# Sequence changes in a minibinder modelled against phosphohistidine phosphatase SixA

The target was the phosphohistidine phosphatase SixA from Puniceicoccales: MRLYLLRHAEASYDAPSDSERELTPKGEKSIEKLCGLLKPKEFGDLLAVHHSTLLRAKQTAQLFREGLGLSIPQIEIAGLAPENDPLALLSFLHGSDKDLMIVGHNPHLSILTAWLLTGNPSADCIDFKKSGLLCLERGSGPSFRRPAGVWVLSWFLTNNPVSN

The starting design was an 85-residue minibinder: MSSSEREFLDSEEAMRIIKKVKDLAENLGDEELEREVIEILRKLMRKLSVEGAESMMYVFLAILYNAGKEKVAEALYEEFEREKS

Predicted complex (target, then binder):
Amino acid sequence: MRLYLLRHAEASYDAPSDSERELTPKGEKSIEKLCGLLKPKEFGDLLAVHHSTLLRAKQTAQLFREGLGLSIPQIEIAGLAPENDPLALLSFLHGSDKDLMIVGHNPHLSILTAWLLTGNPSADCIDFKKSGLLCLERGSGPSFRRPAGVWVLSWFLTNNPVSN
Amino acid sequence: MSSSEREFLDSEEAMRIIKKVKDLAENLGDEELEREVIEILRKLMRKLSVEGAESMMYVFLAILYNAGKEKVAEALYEEFEREKS
Repeated sequence: MRLYLLRHAEASYDAPSDSERELTPKGEKSIEKLCGLLKPKEFGDLLAVHHSTLLRAKQTAQLFREGLGLSIPQIEIAGLAPENDPLALLSFLHGSDKDLMIVGHNPHLSILTAWLLTGNPSADCIDFKKSGLLCLERGSGPSFRRPAGVWVLSWFLTNNPVSN
Repeated sequence: MSSSEREFLDSEEAMRIIKKVKDLAENLGDEELEREVIEILRKLMRKLSVEGAESMMYVFLAILYNAGKEKVAEALYEEFEREKS
């Protein structure tokens, strides 16, 4: 079972509220570029693209689905805002044998990733850049000693995966 | 475990319960914390499937470990296993 974590693309601060911030043209292009690095078949077991209630995450999810031609639904869920506690996702992760994707925000995604990889949500072990897509693979499920299960980083694609 | 997806769809209730257990872990001594968290788990076990309650039990273990409450986590796990069987 794979977990895909996508940080929303660049969004404008020119908005009536934080929740209404929209992707910039640069943000939109970064998702198109990301999609160009991927093959739709890599997501054959993905059930849906889940995203936060914030518009920039919704728009990122839509561009990702469209850019890869994915026919799976996009689903808005509560609890994925930057300030939300990533522990609420543990039960969601436990309940799925199929691959999952979450489009979200920092620091929420960085804390979640640190926790799944190290068991320590304060590890500060990942620089989760905008439009970054991270793939985690579950090695083993939850147990008394590892309540989040055992997770391994498979790969991480950033906005500029090859520096030039 | 068809009802396990309900923990995620009821994410606002899960967030409230997580906040409550985190607050309890911050404010209570181990003996009182143990009683309170076990009672919350028992209520969930009456409300959810075994798999759904188990999922929340692991969330509580994560909270308790991060708060340095390993003995309480052991007691909670043992209670869940006893009630499940």

The site on the target combined a helical patch (Leu87, Ala88, Leu90, Ser91, His94 and Trp115) with loops carrying Gly79, Asp85, Pro121 and the stretch from Pro142 to Pro147. Binder helix 1 lay against target Gly79, Asp85, Leu87 and Ala88. Helix 3 spanned the helical patch and the Pro142–Pro147 loop, and helix 4 covered target Phe144.

All structures, and the effects of every sequence change, were computed rather than measured. Each step was applied to and compared with the baseline, the best design up to that point.

## Lys22→Tyr

Lys22→Tyr, in binder helix 1, was predicted to destabilize the complex. Lysine had formed a salt bridge with target Asp85, whereas tyrosine hydrogen-bonded to that residue and packed against target Leu87. A neutral hydrogen bond and extra packing apparently did not make up for the charge pair, and lysine was kept.

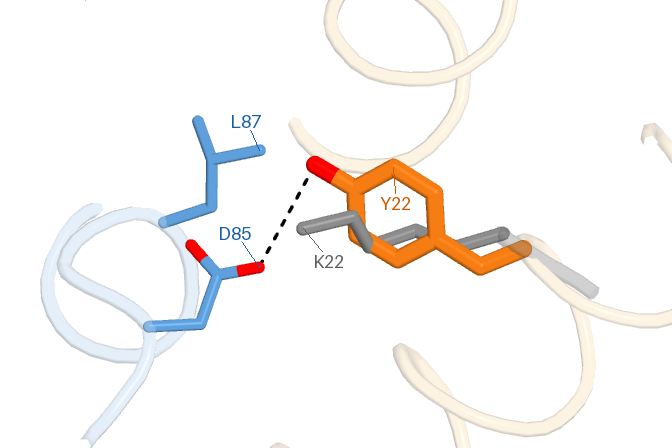
Binder Lys22→Tyr beside target Asp85 and Leu87, with the old side chain in gray, the new one in orange and target residues in blue. Here and below, any dashes link polar atoms that lie close in one sampled model; the text counts only contacts that most of the models share.

## Glu12→Tyr + Lys22→Asn + Tyr65→Val

Together, Glu12→Tyr + Lys22→Asn + Tyr65→Val destabilized the modelled complex and were discarded. None of the new side chains held a steady contact. In helix 1, Glu12 had only grazed target Ala78, but Lys22 had supplied the Asp85 salt bridge. In helix 3, Tyr65 had packed against target Phe144 and Pro147 and hydrogen-bonded to the Phe144 backbone. Either of these two larger losses could explain the result.

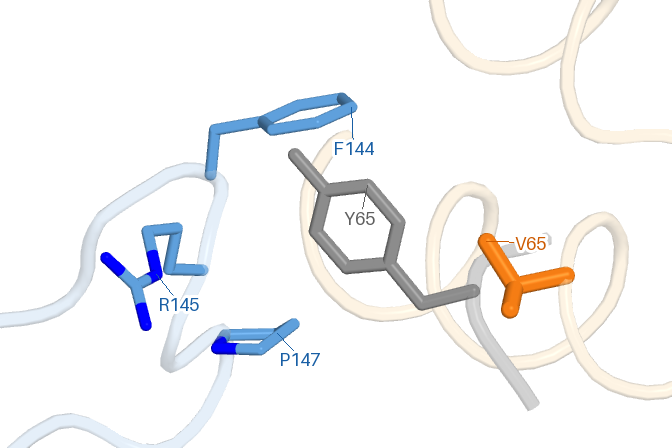
Binder Tyr65→Val near target Phe144, Arg145 and Pro147.

## Phe8→Gln + Ile18→Lys + Tyr58→Leu

Phe8→Gln + Ile18→Lys + Tyr58→Leu was predicted to destabilize the complex severely and was dropped. No reliable binding arrangement emerged, so the new contacts could not be assessed. Phe8, in a loop, had been marginal to target Ser91. Ile18 of helix 1 had rested on target Leu87 and Ala88, and Tyr58 of helix 3 on His94, Pro142, Ser143 and Pro147. Putting a charge against a nonpolar patch and removing a broad aromatic contact were both plausible causes.

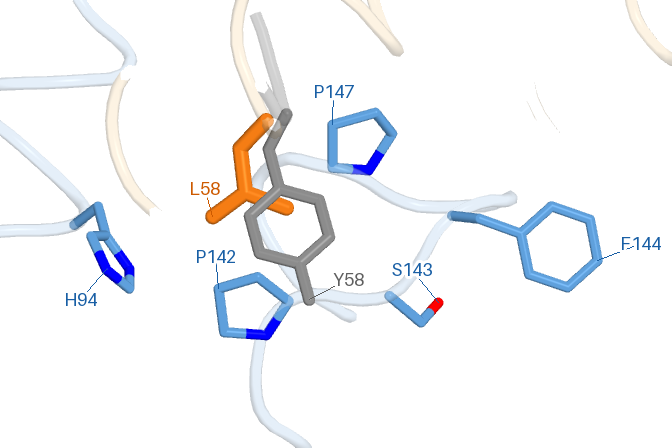
Binder Tyr58→Leu with target His94, Pro142, Ser143, Phe144 and Pro147.

## Ile63→Met

Predicted stability was essentially unchanged by Ile63→Met in helix 3. Both side chains packed against target Leu87, which binder Val59 now reached as well. The position seemed to accept either branched or flexible hydrophobic chemistry, and the baseline kept isoleucine.

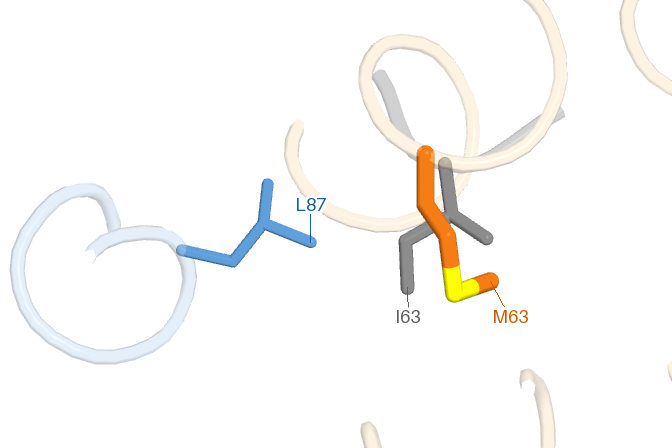
Binder Ile63→Met next to target Leu87.

## Ala14→Thr

Ala14→Thr, in helix 1, was predicted to stabilize the complex and entered the baseline. Alanine had made no lasting contact, while threonine packed against target Ala88. The slightly larger side chain probably filled space over this small nonpolar residue, extending the patch already covered by binder Ile18.

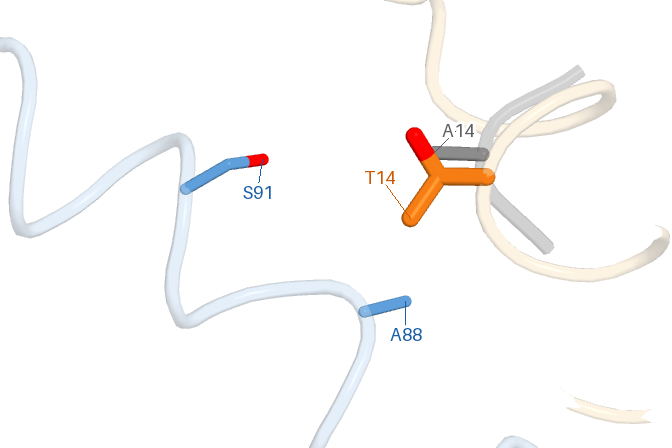
Binder Ala14→Thr near target Ala88 and Ser91.

## Ser55→Leu

Ser55→Leu, in helix 3, had little effect on predicted stability and was not adopted. Serine had touched target Ser91 and His94 and hydrogen-bonded to the histidine; leucine packed against Leu90 and Ser91 instead. Binder Arg6 gained packing and a backbone hydrogen bond at target Gly95, and binder Leu9 reached Ser91. However, binder Phe8, Thr14 and Ile18 lost contact with target Gly95, Ala88 and Leu87, respectively. The gains and losses appeared to cancel.

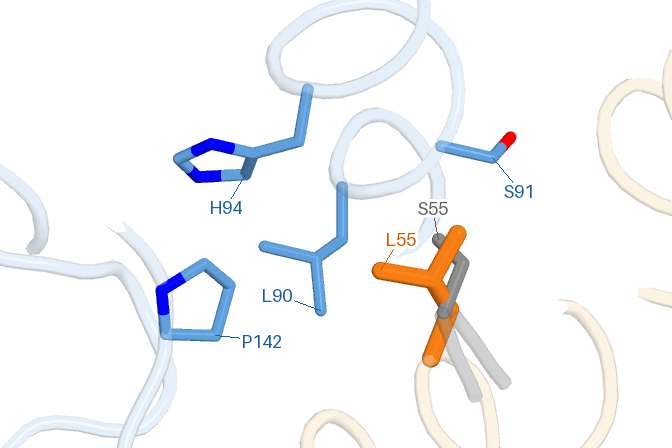
Binder Ser55→Leu with target Leu90, Ser91, His94 and Pro142.

## Tyr58→Leu

On its own, Tyr58→Leu was predicted to destabilize the complex, and tyrosine stayed. In this baseline, the helix 3 tyrosine lay against target Pro142, Ser143 and Pro147. Leucine kept both prolines and touched His94 but lost Ser143, while binder Glu70 gained a salt bridge with target Arg145. Aromatic rings stack well on proline, so the flat tyrosine probably fitted this loop better than leucine did.

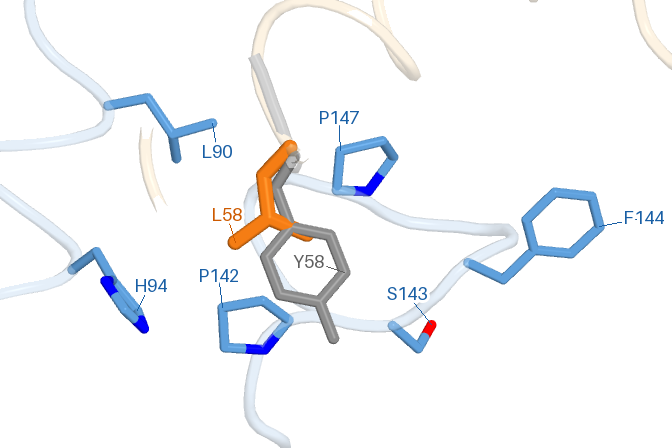
Binder Tyr58→Leu with target Leu90, His94, Pro142, Ser143, Phe144 and Pro147.

## Tyr65→Leu

With Tyr65→Leu in helix 3, the complex was predicted to be stabilized, and this variant became the baseline. Leucine gave up the hydrogen bond to the target Phe144 backbone but still packed against Phe144 and Pro147. Elsewhere, binder Tyr58 gained a hydrogen bond to the target Pro142 backbone, binder Glu70 paired with target Arg145, and binder Ala73 met Phe144. Leucine may have let helices 3 and 4 settle closer to the loop while retaining the reach that the earlier valine lacked.

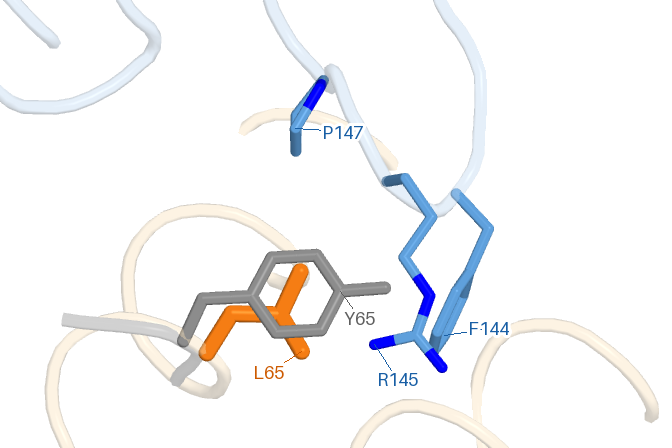
Binder Tyr65→Leu beside target Phe144, Arg145 and Pro147.

## Ala73→Arg

A large destabilization was predicted for Ala73→Arg in helix 4, so alanine was retained. It had packed against target Phe144, and the arginine variant gave no dependable model of the complex. A long, charged side chain probably lacked room there, and it may also have been repelled by the neighbouring target Arg145.

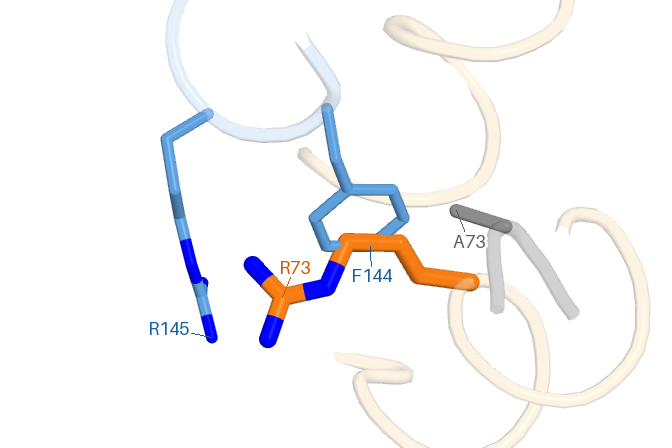
Binder Ala73→Arg, laid onto the earlier design's pose, near target Phe144 and Arg145.

## Tyr58→Val

Tyr58→Val, in helix 3, strongly destabilized the modelled complex and was set aside. Valine still touched target Pro142 and Pro147, but lost the tyrosine's packing with His94 and Ser143 and its hydrogen bond to the Pro142 backbone. New contacts from binder Glu54 to target His94 and binder Asn66 to target Pro121 did not compensate. Although tested on different baselines, leucine and valine together suggested that the penalty grew as this side chain shrank.

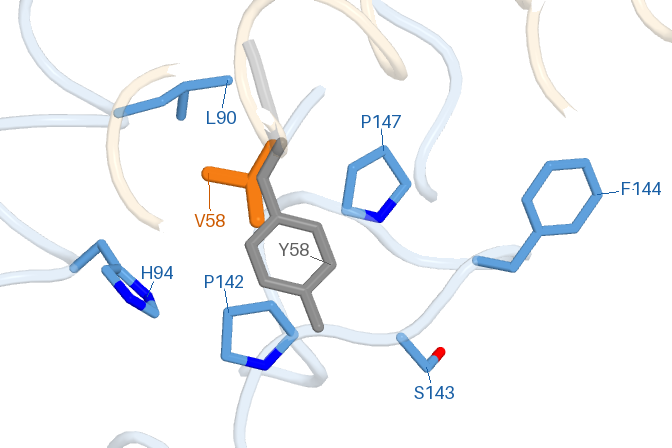
Binder Tyr58→Val with target Leu90, His94, Pro142, Ser143, Phe144 and Pro147.

## Ser11→Val

Ser11→Val, in helix 1, left predicted stability about where it was, and the baseline stood. Serine had only brushed target Ala78 and Gly79, whereas valine packed against Ala78. Binder Glu12 also reached Ala78, and binder Ala62 met target Leu87. These added contacts, mostly at the rim of the site, seemed too minor to matter alone.

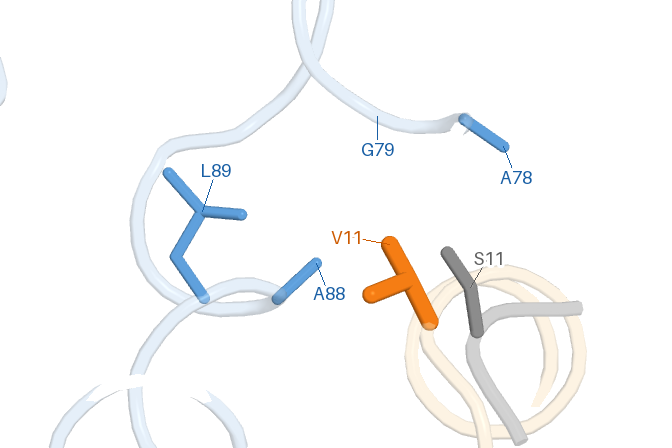
Binder Ser11→Val near target Ala78, Gly79, Ala88 and Leu89.

## Asn66→His

No appreciable change in stability was predicted for Asn66→His in helix 3, and it was not kept. The histidine ring packed against target Pro121, which asparagine had hardly reached. Meanwhile, binder Ser55 lost its packing with target His94, and binder Tyr58 lost its hydrogen bond to the Pro142 backbone. The local gain may have been offset further along the helix.

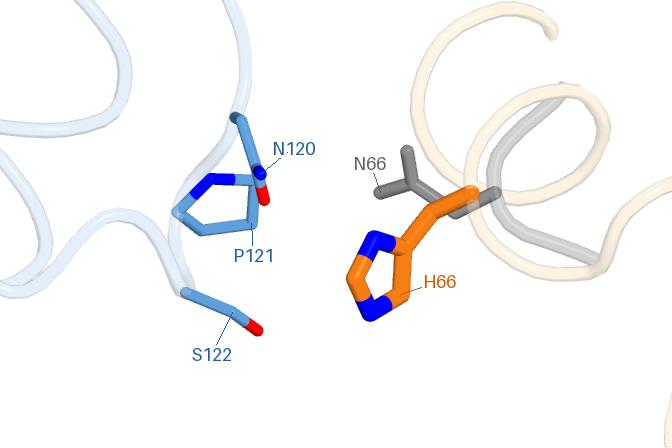
Binder Asn66→His beside target Asn120, Pro121 and Ser122.

## Ile18→Ala

Ile18→Ala, in helix 1, was predicted to destabilize the complex, leaving the baseline as it was. Isoleucine had covered target Leu87 and Ala88, and alanine held neither. Binder Met15 picked up Ala88, but a lone methyl group at position 18 probably left the hydrophobic patch underfilled.

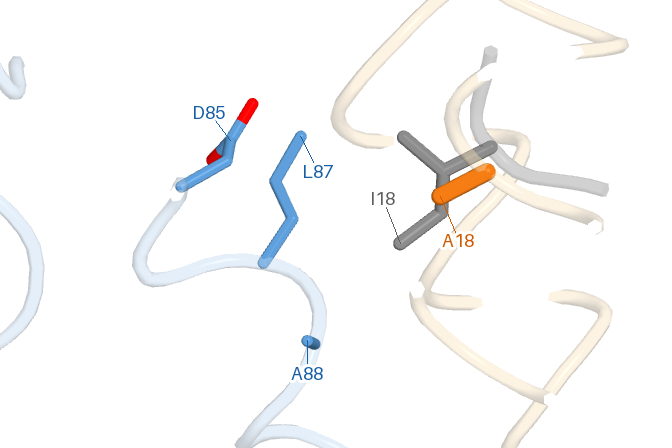
Binder Ile18→Ala with target Asp85, Leu87 and Ala88.

## Glu5→Lys + Ser11→Val + Val59→Ile

The combination Glu5→Lys + Ser11→Val + Val59→Ile was predicted to stabilize the complex, and all three substitutions were carried forward. Position 5, in a loop, had no steady contact before or after. Val11 in helix 1 again packed against target Ala78, and Ile59 in helix 3 kept the valine's contact with target Leu90. Binder Met15, Ile18 and Ala62 gained target Asn84, Asp85 and Leu87, respectively, while binder Ser55 lost its packing with His94.

Because Ser11→Val alone had been neutral, the gain probably required at least one of the other substitutions. Fuller packing by isoleucine against Leu90 was plausible, but its effect was not isolated.

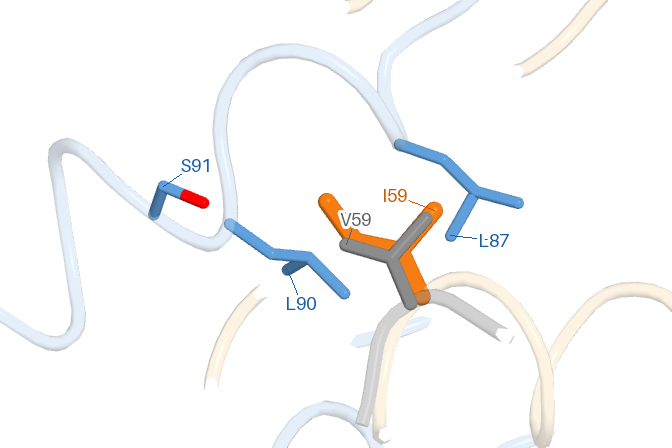
Binder Val59→Ile near target Leu87, Leu90 and Ser91.

## Ser49→Thr

Ser49→Thr proved neutral in the prediction and was not adopted. Neither side chain at this binder loop position made a steady target contact, consistent with its distance from the interface.

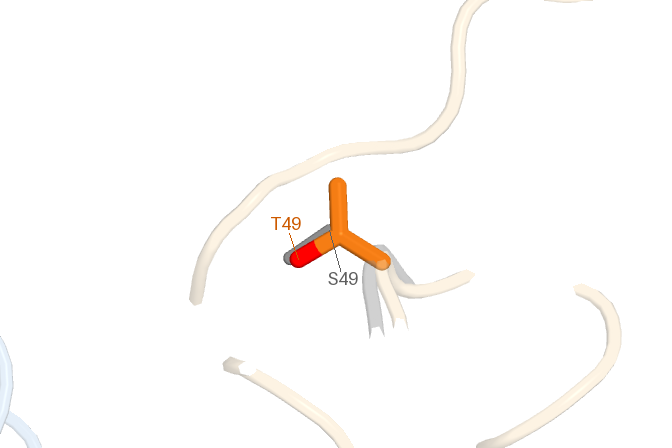
Binder Ser49→Thr, with no target residue close enough to be drawn.

## Ile18→Met + Lys22→Asp + Ala62→Tyr

Ile18→Met + Lys22→Asp + Ala62→Tyr was predicted to destabilize the complex substantially and was discarded. In helix 1, Met18 preserved the contacts with target Asp85, Leu87 and Ala88, but Asp22 lost the salt bridge and brought a like charge near Asp85. In helix 3, Ala62 had nestled against target Leu87, Trp115 and Pro147; tyrosine touched Leu87 and Pro121 instead.

Binder Leu61 and Leu65 both lost target Pro147, and binder Met15 lost Asn84, although binder Phe8 gained target His94. Charge reversal and crowding at position 62 were both likely contributors, but could not be separated.

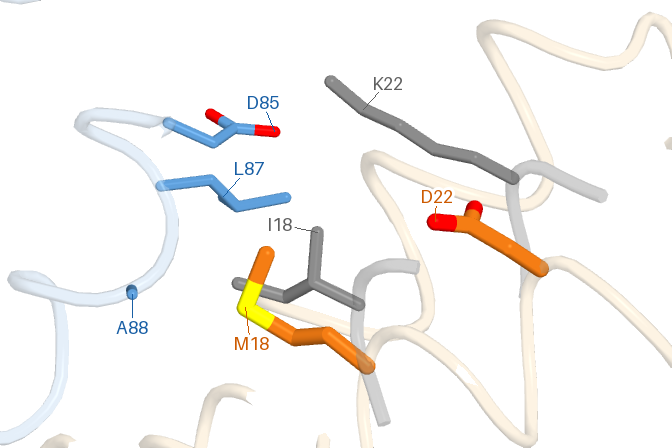
Binder Ile18→Met + Lys22→Asp with target Asp85, Leu87 and Ala88.

## Ile18→Tyr

Ile18→Tyr, in helix 1, sharply destabilized the predicted complex, and isoleucine remained. Tyrosine still packed against target Asp85 and Leu87 and added a hydrogen bond to Asp85, but it lost Ala88. Binder Met15, Ala62 and Leu65 also lost target Asn84, Leu87 and Pro147, respectively. The bulky ring probably displaced the binder. Together with the alanine result, this pointed to a space suited to a medium-sized aliphatic residue.

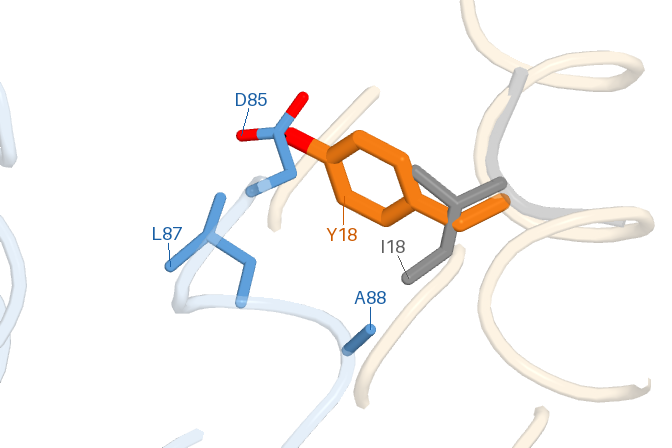
Binder Ile18→Tyr beside target Asp85, Leu87 and Ala88.

## Final design

The best design overall carried Glu5→Lys + Ser11→Val + Ala14→Thr + Val59→Ile + Tyr65→Leu. Its complex was predicted to be far more stable than the starting one, and its interface was modelled with confidence.

Its sequence was: MSSSKREFLDVEETMRIIKKVKDLAENLGDEELEREVIEILRKLMRKLSVEGAESMMYIFLAILLNAGKEKVAEALYEEFEREKS

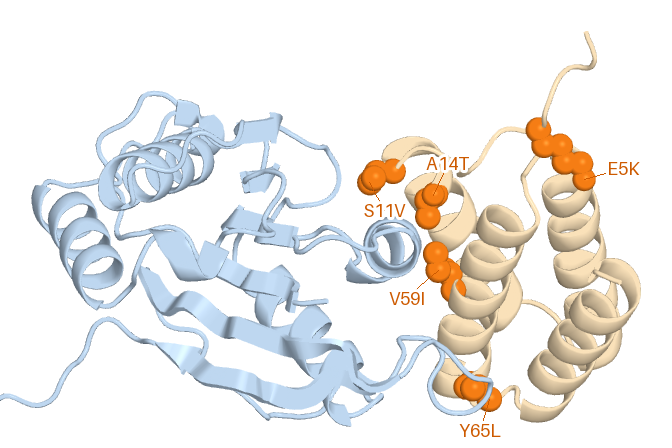
The whole final complex, with the target in pale blue, the binder in pale orange and side chains that differ from the start as orange spheres.

## What the target favored in a binder

Around target Asp85, Leu87 and Ala88, the predictions favored a positive charge at binder position 22, a medium-sized aliphatic residue such as isoleucine at 18, and threonine over alanine at 14. Valine or isoleucine at 59 covered target Leu90.

Along the target's Pro142–Pro147 loop, they favored tyrosine at binder position 58, leucine at 65 and a small residue at 73. Binder Leu61, Glu74 and Tyr77 completed the packing around Phe144, and Glu70 paired with Arg145, though these positions were not varied. Alanine at 62 fitted against target Leu87, Trp115 and Pro147, but was replaced only in combination.

The predictions argued against losing the Asp85 salt bridge, shrinking Tyr58, underfilling or overfilling position 18, and placing a long charged residue at 73. The single substitutions tried at binder positions 11, 49, 55, 63 and 66 made little difference, and a new local contact was not enough when others were lost in exchange.